The binder, a nanobody, covered one face of a putative endonuclease from Pseudomonadota. This surface combined a helix bearing acidic, aromatic and aliphatic side chains, the loop after it, and neighbouring strands.

Target sequence: MSKQRPEPTSLTNTVTPPAPGSAADWTVYIIRCSDQSLYTGISTDAERRFDEHHETHLRQGNKGAKYFYGRAPVTIVYREQHSSRSAASKREAAIKKLSRSKKLQLIASGK

Starting nanobody: DVQLVESGGGLVQPGGSLRLSCAASESISSVKFLAWYRQGPGEQRELVAVINSKGQTSYADSVKGRFTISRDNAKNMVYLLMSNLRPEDTAVYYCNRPNREPWGQGTQVTVSS

Modelled complex:
């Protein structure tokens, strides 16, 4: 059961997978960090990946990116779906090459 | 899904103390991360403190040494003890699992002389 307005990305004990009829398994995401930096990554489960980044920050595990040793992940501010790891990785690389200003424009567009 | 309800906010003078409480609808003993966030007027929601299931903590630089997060798994409670409060600590405070919906209504803390 879920609350009506701030709903979901599904929030069960098992992350509920993607929309029916879609092959879009991969998310390219941008995380805003505690030092206001922007981190770009990809995952098939952005919420699980976010927890892994927190584990790294708290020295509780080593699955998250080493970037998070020095700052905490605060929130995912951008998501974009892709049907393959290859497409997601190519897009991730393109986003990483953007200036901070261009990343902020991308985030503002809601894409 | 775990519902988290914040309480304990109020009006306090600079230098004062306040303890915020967060009641969970279900057991938190297996919940890996619990956190306090805050959001001031016109600002983005900011991470204040986080605590993992082993009791390890991390704090925003602006609150280190003044705020203490704790959890009581037996009572399904998370706490934020705030001391030496400053006007810039004025915000709505939220308790949640990091980057999870839904957010509660929060509890207002106002630090003013």
């Amino acid at each position: 059961m879920s609350k009506q307005r701030p709903e979901p990305t599904s929030l069960t004990n098992t992350v509920t997978p993607p929309a029916p009829g879609s092959a879009a398994d991969w998310t390219v995401y941008i995380i805003r960090c505690s030092d206001q930096s922007l981190y770009t990554g990809i995952s098939t489960d952005a919420e699980r990946r976010f927890d892994e980044h927190h584990e790294t920050h708290l020295r509780q595990g080593n699955k998250g990116a080493k970037y998070f040793y020095g700052r905490a992940p605060v929130t995912i501010v951008y998501r974009e779906q892709h049907s393959s790891r290859s497409a997601a990785s190519k897009r991730e690389a393109a986003i990483k090459k953007l200036s901070r200003s261009k990343k902020l424009q991308l985030i503002a567009s809601g894409k | 899904d775990v519902q988290l309800v914040e309480s304990g906010g109020g009006l306090v003078q600079p230098g004062g103390s306040l303890r915020l409480s967060c009641a969970a609808s279900e057991s938190i003993s297996s919940v890996k991360f619990l956190a306090w966030y805050r959001q001031g007027p016109g600002e983005q929601r900011e991470l204040v403190a986080v605590i993992n299931s082993k009791g390890q903590t991390s704090y925003a630089d602006s609150v280190k040494g003044r705020f203490t997060i704790s959890r009581d798994n037996a009572k399904n409670m998370v706490y934020l003890l705030m001391s030496n409060l400053r006007p810039e600590d004025t915000a709505v405070y939220y308790c949640n699992r990091p980057n999870r919906e839904p957010w509660g209504q929060g509890t207002q803390v106002t630090v003013s002389s």

All structures and binding outcomes here came from computation, not measurement. Residues are numbered sequentially along each chain, not by an antibody scheme, and every swap was in the binder.

## Candidate 1: R100P

Arg100, in the binder's CDR3, lay against the target's Glu47 and formed a salt bridge with Asp51. With proline there, predicted affinity fell. No reliable pose emerged, so the cause was uncertain, though proline may have constrained the loop awkwardly. The starting sequence remained the working design.

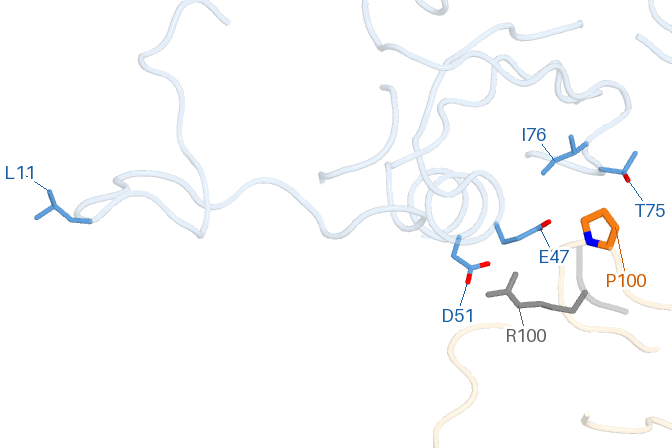
R100P near the target's Glu47 and Asp51, with the old side chain gray, the new one orange and target residues blue. Here and below, any dashes link polar atoms that lie close in one sampled model; the discussion ignores those that don't recur across predictions.

## Candidate 2: P98G

Pro98 of CDR3 rested on the target's Phe50 and His54. Replacing it with glycine weakened the modelled interaction and left the pose uncertain. Glycine offers no side chain to cover those rings and probably loosened the loop as well.

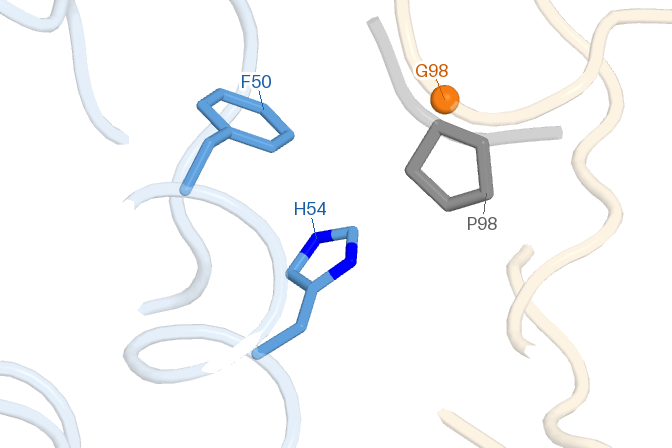
P98G beside the target's Phe50 and His54.

## Candidate 3: T57I+R100H

Thr57 in CDR2 only grazed the target's Leu58, while Arg100 paired with Asp51 and touched Glu47. This candidate was superior by the score and became the working design.

Ile57 still only grazed Leu58, and His100 made no consistent target contact. The pose moved, letting the binder's Gln56 pack and hydrogen-bond with the target's Gln60, while binder Asn52 lost its hydrogen bond there. Salt bridges from binder Lys32 to Glu55 and binder Glu46 to Arg32 also disappeared. The contacts did not readily explain the gain, and neither swap could be credited alone, but the starting salt bridges appeared dispensable.

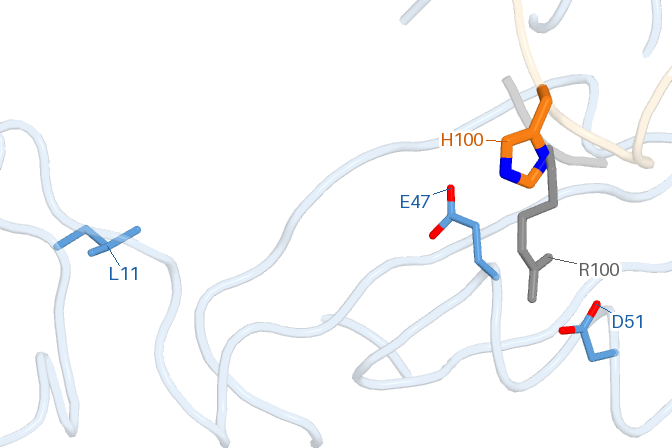
R100H near the target's Leu11, Glu47 and Asp51.

## Candidate 4: F33D+N99I

Phe33 in CDR1 covered the target's Asp51, His54, Glu55 and Leu58. Asn99 in CDR3 touched its Phe50 and Ile76 and hydrogen-bonded to Thr75 and the Ile76 backbone. Predicted affinity fell sharply, with no dependable pose. An aspartate facing two target carboxylates was a plausible cause, although isoleucine may also have fitted poorly.

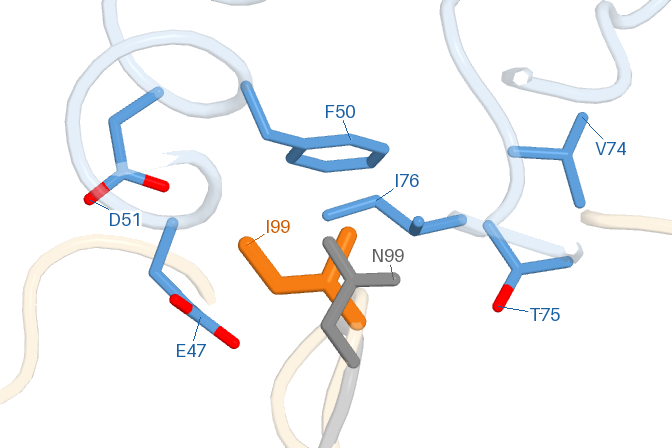
N99I, overlaid on the earlier pose, near the target's Phe50, Thr75 and Ile76.

## Candidate 5: Q56R+P98V

Gln56 in CDR2 packed and hydrogen-bonded with the target's Gln60, and Pro98 leaned on its Phe50. The pair of swaps was computed to be strongly unfavorable. The complex could not be placed with confidence. Losing proline's rigidity would fit the result of P98G, but the arginine could have shared the blame.

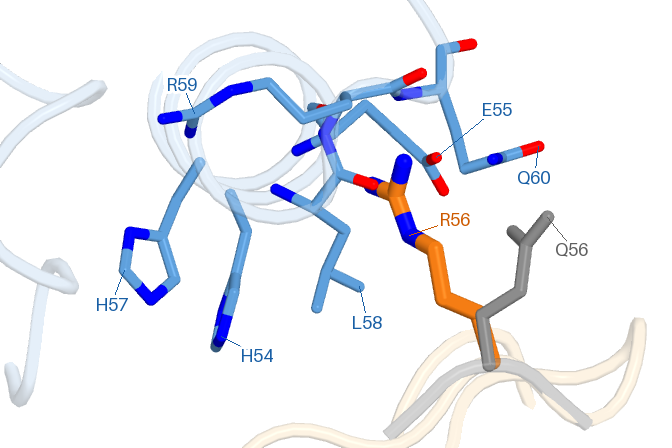
Q56R, overlaid on the earlier pose, near the target's Leu58, Arg59 and Gln60.

## Candidate 6: N99L

Asn99 made hydrogen bonds to the target's Thr75 and Ile76 backbone while lying against Phe50 and Ile76. With leucine, predicted affinity rose substantially, and the swap joined the working design. Leu99 gave up both hydrogen bonds and nestled against the target's Glu47, Phe50, Thr75 and Ile76. Burying a nonpolar side chain beside Phe50 and Ile76 was apparently worth more than polar bonds, which must compete with water.

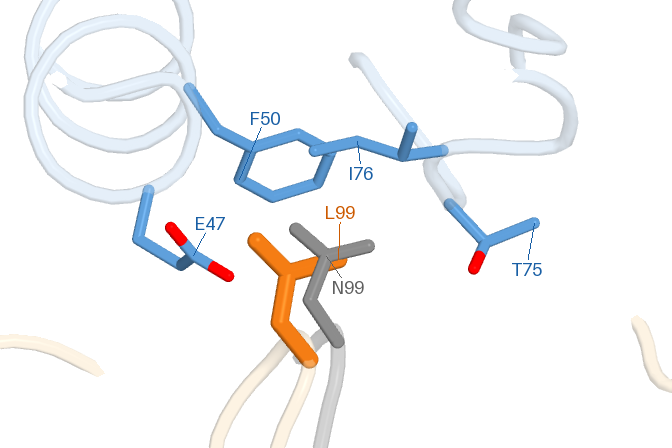
N99L among the target's Glu47, Phe50, Thr75 and Ile76.

## Candidate 7: F33H+L99F

Phe33 spanned the target helix from Asp51 to Leu58, and Leu99 filled the patch around Phe50 and Ile76. The modelled interaction became much weaker.

His33 hydrogen-bonded to the target's Asp51 and Glu55 but left Leu58, while Phe99 left Thr75 and reached Ala46 and Arg79. Binder Asn52 gained a hydrogen bond to Glu55, and binder Arg97 and His100 made polar contacts with Glu47. These additions evidently did not offset whatever the swaps had disturbed.

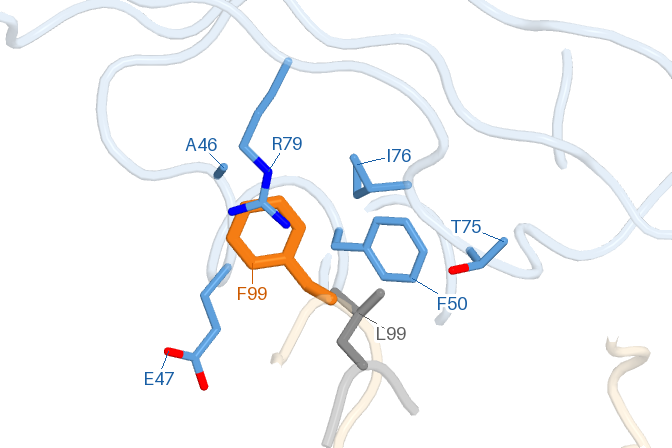
L99F with the target's Ala46, Phe50, Ile76 and Arg79.

## Candidate 8: L99G

Leu99 contacted the target's Glu47, Phe50, Thr75 and Ile76. The glycine candidate was far inferior by the score. Gly99 made only a backbone hydrogen bond to the target's Arg79. Elsewhere, binder Lys32 paired with Glu55 and binder Tyr37 reached Val74, while CDR2 lost contacts with His57 and Leu58. Leaving the hydrophobic patch unfilled was the likely main cost.

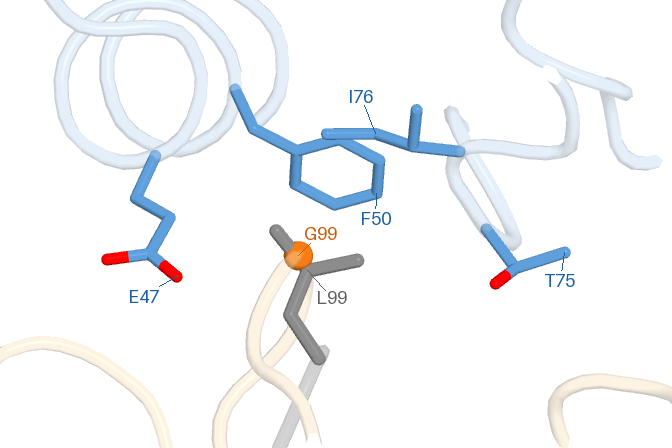
L99G beside the target's Glu47, Phe50, Thr75 and Ile76.

## Candidate 9: F33V+L99F

Phe33 lay across the target's Asp51, His54, Glu55 and Leu58, with Leu99 on the Phe50 and Ile76 patch. Predicted affinity fell steeply.

In a shifted pose, Val33 touched only the target's Phe50 and Asp51, and Phe99 extended to Tyr29, Ile31, Ala46 and Arg79. Binder Lys32 met Glu47 and Arg48, while CDR2 lost contacts with His57 and Leu58. Shrinking one side chain and enlarging the other may have pulled the binder out of register with the helix.

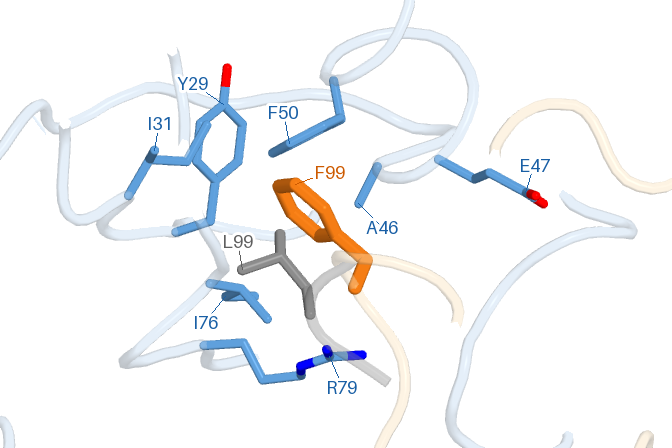
L99F, with the old binder overlaid on the new pose, near the target's Tyr29, Ile31, Phe50 and Ile76.

## Candidate 10: K32D

Lys32 in CDR1 made only glancing contact with the target's Asp51. Reversing its charge was computed to be highly unfavorable. Asp32 ended up near the target's Glu55, and the pose moved. Repulsion from the acidic helix was the likely reason, suggesting that charge mattered even where contact was minimal.

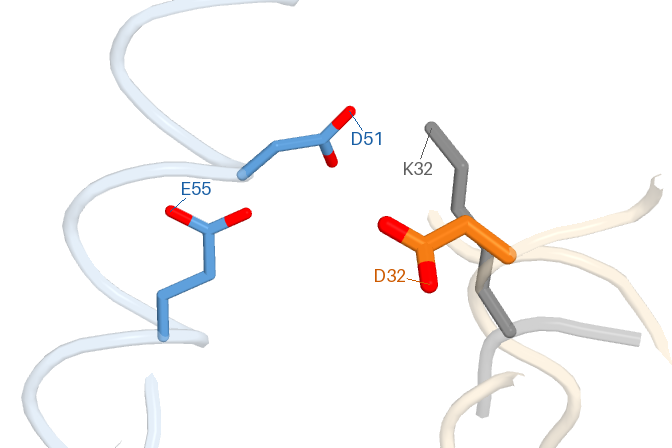
K32D near the target's Asp51 and Glu55.

## Candidate 11: S58H

Ser58 in CDR2 hydrogen-bonded to the target's His57. Histidine in its place made the modelled interaction far weaker. His58 kept the bond and added packing on the target's His57 and Ala72, and binder Lys32 paired with Glu55, but binder Pro98 came off Phe50. The larger side chain may have levered CDR3 away from a more valuable contact.

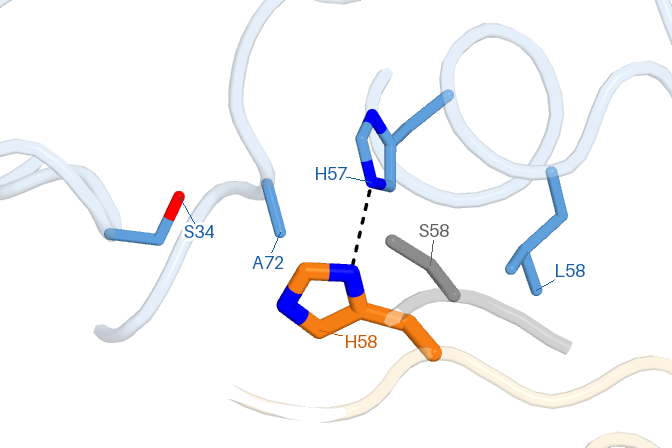
S58H beside the target's His57 and Ala72.

## Candidate 12: F33I+N52H

Phe33 covered the target's Asp51, His54, Glu55 and Leu58, and Asn52 in CDR2 touched Leu58. Predicted affinity rose, and both swaps entered the working design.

Ile33 kept to the target's Asp51 and His54, while His52 hydrogen-bonded to Glu55 and packed against Glu55, Leu58 and Gln60. Binder Val50 gained Leu58 and binder Lys54 gained Gln60, though binder Leu47 left Val74. The smaller residue at 33 may have made room for the histidine, but neither swap was tested alone.

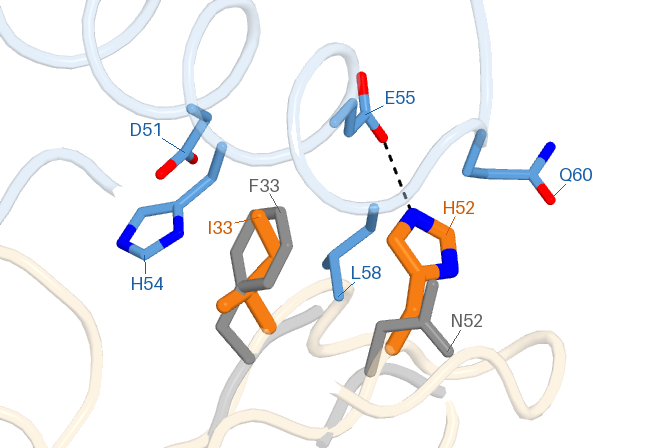
F33I+N52H along the target's Asp51, His54, Glu55, Leu58 and Gln60.

## Candidate 13: H52N+Q56L

His52 bonded to the target's Glu55 and touched Leu58 and Gln60, while Gln56 rested on Gln60. This combination was inferior by the score.

The pose changed, with Asn52 hydrogen-bonding to the target's Asp51 and Glu55, and Leu56 lying across His54, Glu55, Leu58 and Gln60. Binder Lys32 reached Glu47 and Arg48, but binder Val50, Lys54 and Ser58 lost their respective contacts with Leu58, Gln60 and His57. The new arrangement seemed a poorer fit for CDR2 overall.

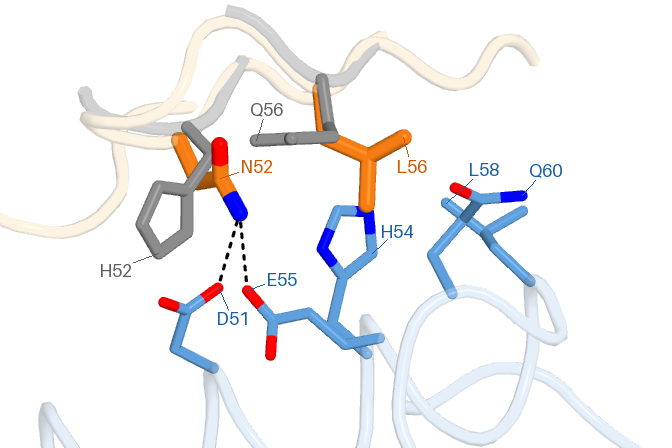
H52N+Q56L, with the old binder overlaid on the new pose, near the target's Asp51, Glu55, Leu58 and Gln60.

## Candidate 14: K32R+Q56E

Lys32 just brushed the target's Glu55, and Gln56 lay against Gln60. The modelled interaction got weaker. Arg32 formed a salt bridge with Glu55 and Glu56 stayed on Gln60, so the contacts did not explain the decline. Adding a carboxylate near an acidic surface may have cost more than the bridge returned.

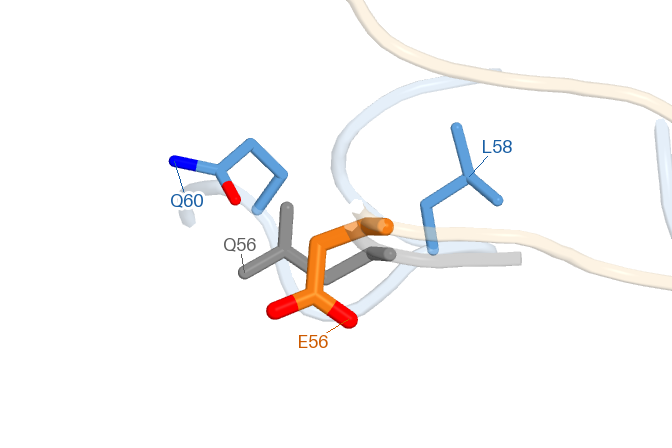
Q56E beside the target's Leu58 and Gln60.

## Candidate 15: L99F

Leu99 sat against the target's Glu47, Phe50, Thr75 and Ile76. Phenylalanine, this time without a second swap, made predicted affinity fall markedly. Phe99 lost Thr75 and spread toward the target's Ala46 and Arg79. The flat ring probably matched the site less well than leucine, and could have contributed to both earlier declines involving L99F.

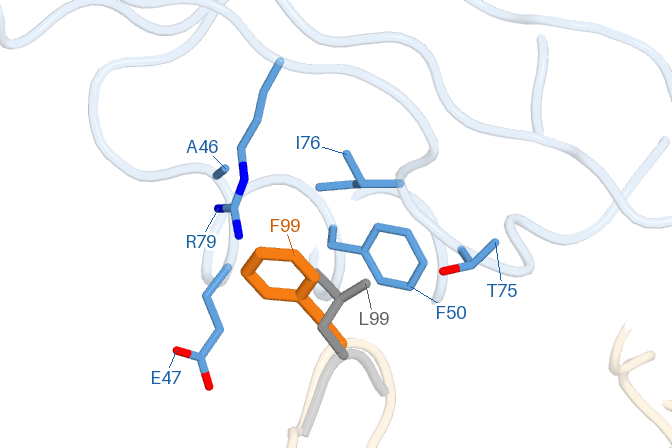
L99F among the target's Ala46, Phe50, Thr75, Ile76 and Arg79.

## Candidate 16: Q56H

Gln56 packed against the target's Gln60. The swap to histidine was computed to be unfavorable. His56 kept that contact and added hydrogen bonds to the target's Gln60 and Leu58 backbone. Nothing in the contacts accounted for the loss, although bonds to a loop may gain little over bonds to water.

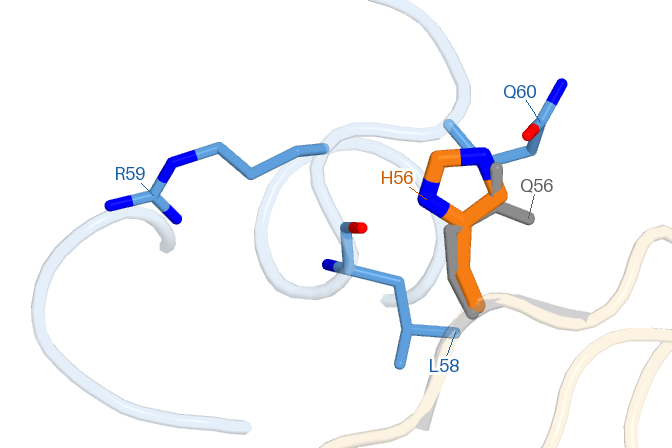
Q56H near the target's Leu58, Arg59 and Gln60.

## Candidate 17: S58N+L99W

Ser58 bonded to the target's His57, and Leu99 occupied the patch at Phe50 and Ile76. By the score, this candidate was greatly inferior.

Asn58 retained the hydrogen bond, while Trp99, like phenylalanine, traded the target's Thr75 for Ala46 and Arg79. Binder Lys32 paired with Glu55 and binder Leu47 regained Val74, but binder Val50 left Leu58. An oversized ring at 99 was the likelier culprit, though the asparagine's effect was not isolated.

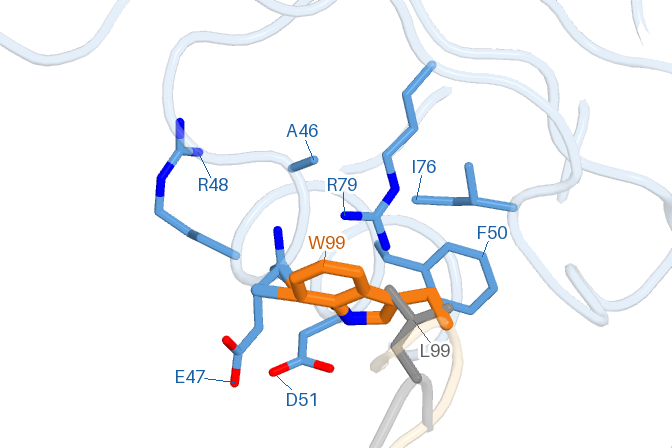
L99W among the target's Ala46, Glu47, Phe50, Ile76 and Arg79.

## Candidate 18: H52Q

His52 hydrogen-bonded to the target's Glu55 and packed on Glu55, Leu58 and Gln60. With glutamine, predicted affinity fell a long way, and no trustworthy pose remained. Glutamine can also donate a hydrogen bond, so the histidine's compact, rigid ring may have mattered as well.

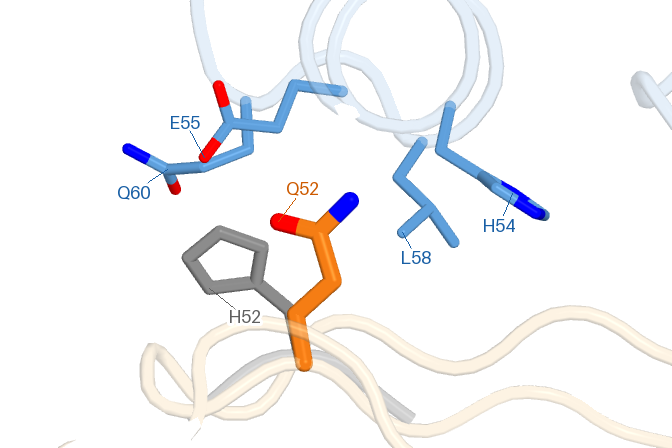
H52Q, overlaid on the earlier pose, near the target's His54, Glu55, Leu58 and Gln60.

## The resulting design

Candidate 12 was the best overall, carrying F33I+N52H+T57I+N99L+R100H. Its predicted affinity was far above that of the starting nanobody, and its interface was modelled with confidence.

Final sequence: DVQLVESGGGLVQPGGSLRLSCAASESISSVKILAWYRQGPGEQRELVAVIHSKGQISYADSVKGRFTISRDNAKNMVYLLMSNLRPEDTAVYYCNRPLHEPWGQGTQVTVSS

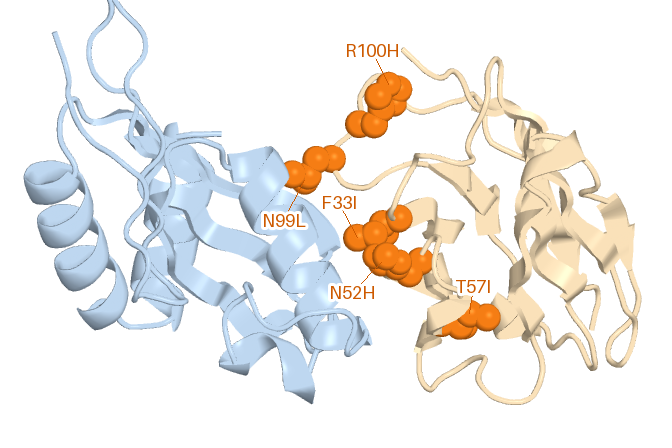
The final complex, with the target pale blue, the binder pale orange and side chains that differ from the start as orange spheres.

## What the target wants

The predictions favored nonpolar packing around the target's Phe50, His54 and Ile76. Leucine at binder position 99 gave the clearest gain, outdoing asparagine, glycine and phenylalanine, and tryptophan appeared only in a much weaker-scoring candidate. Proline was preferred at 98, where it covered Phe50 and His54.

Along the helix, the favored pairing was binder Ile33 on Asp51 and His54 with binder His52 across Glu55, Leu58 and Gln60. The predictions also favored keeping a small hydrogen-bonding serine at 58 for the target's His57, and glutamine at 56 against Gln60. Binder Val50 touched His54 and Leu58, and framework Gln44 and Arg45 met the target's Arg32, but these positions were never varied.

The predictions argued against acidic residues in CDR1 facing Asp51 and Glu55, aromatic bulk at 99, histidine at 58 and proline at 100. Extra hydrogen bonds and salt bridges were a poor guide: they appeared in many inferior candidates, while the best design had no salt bridge to the target.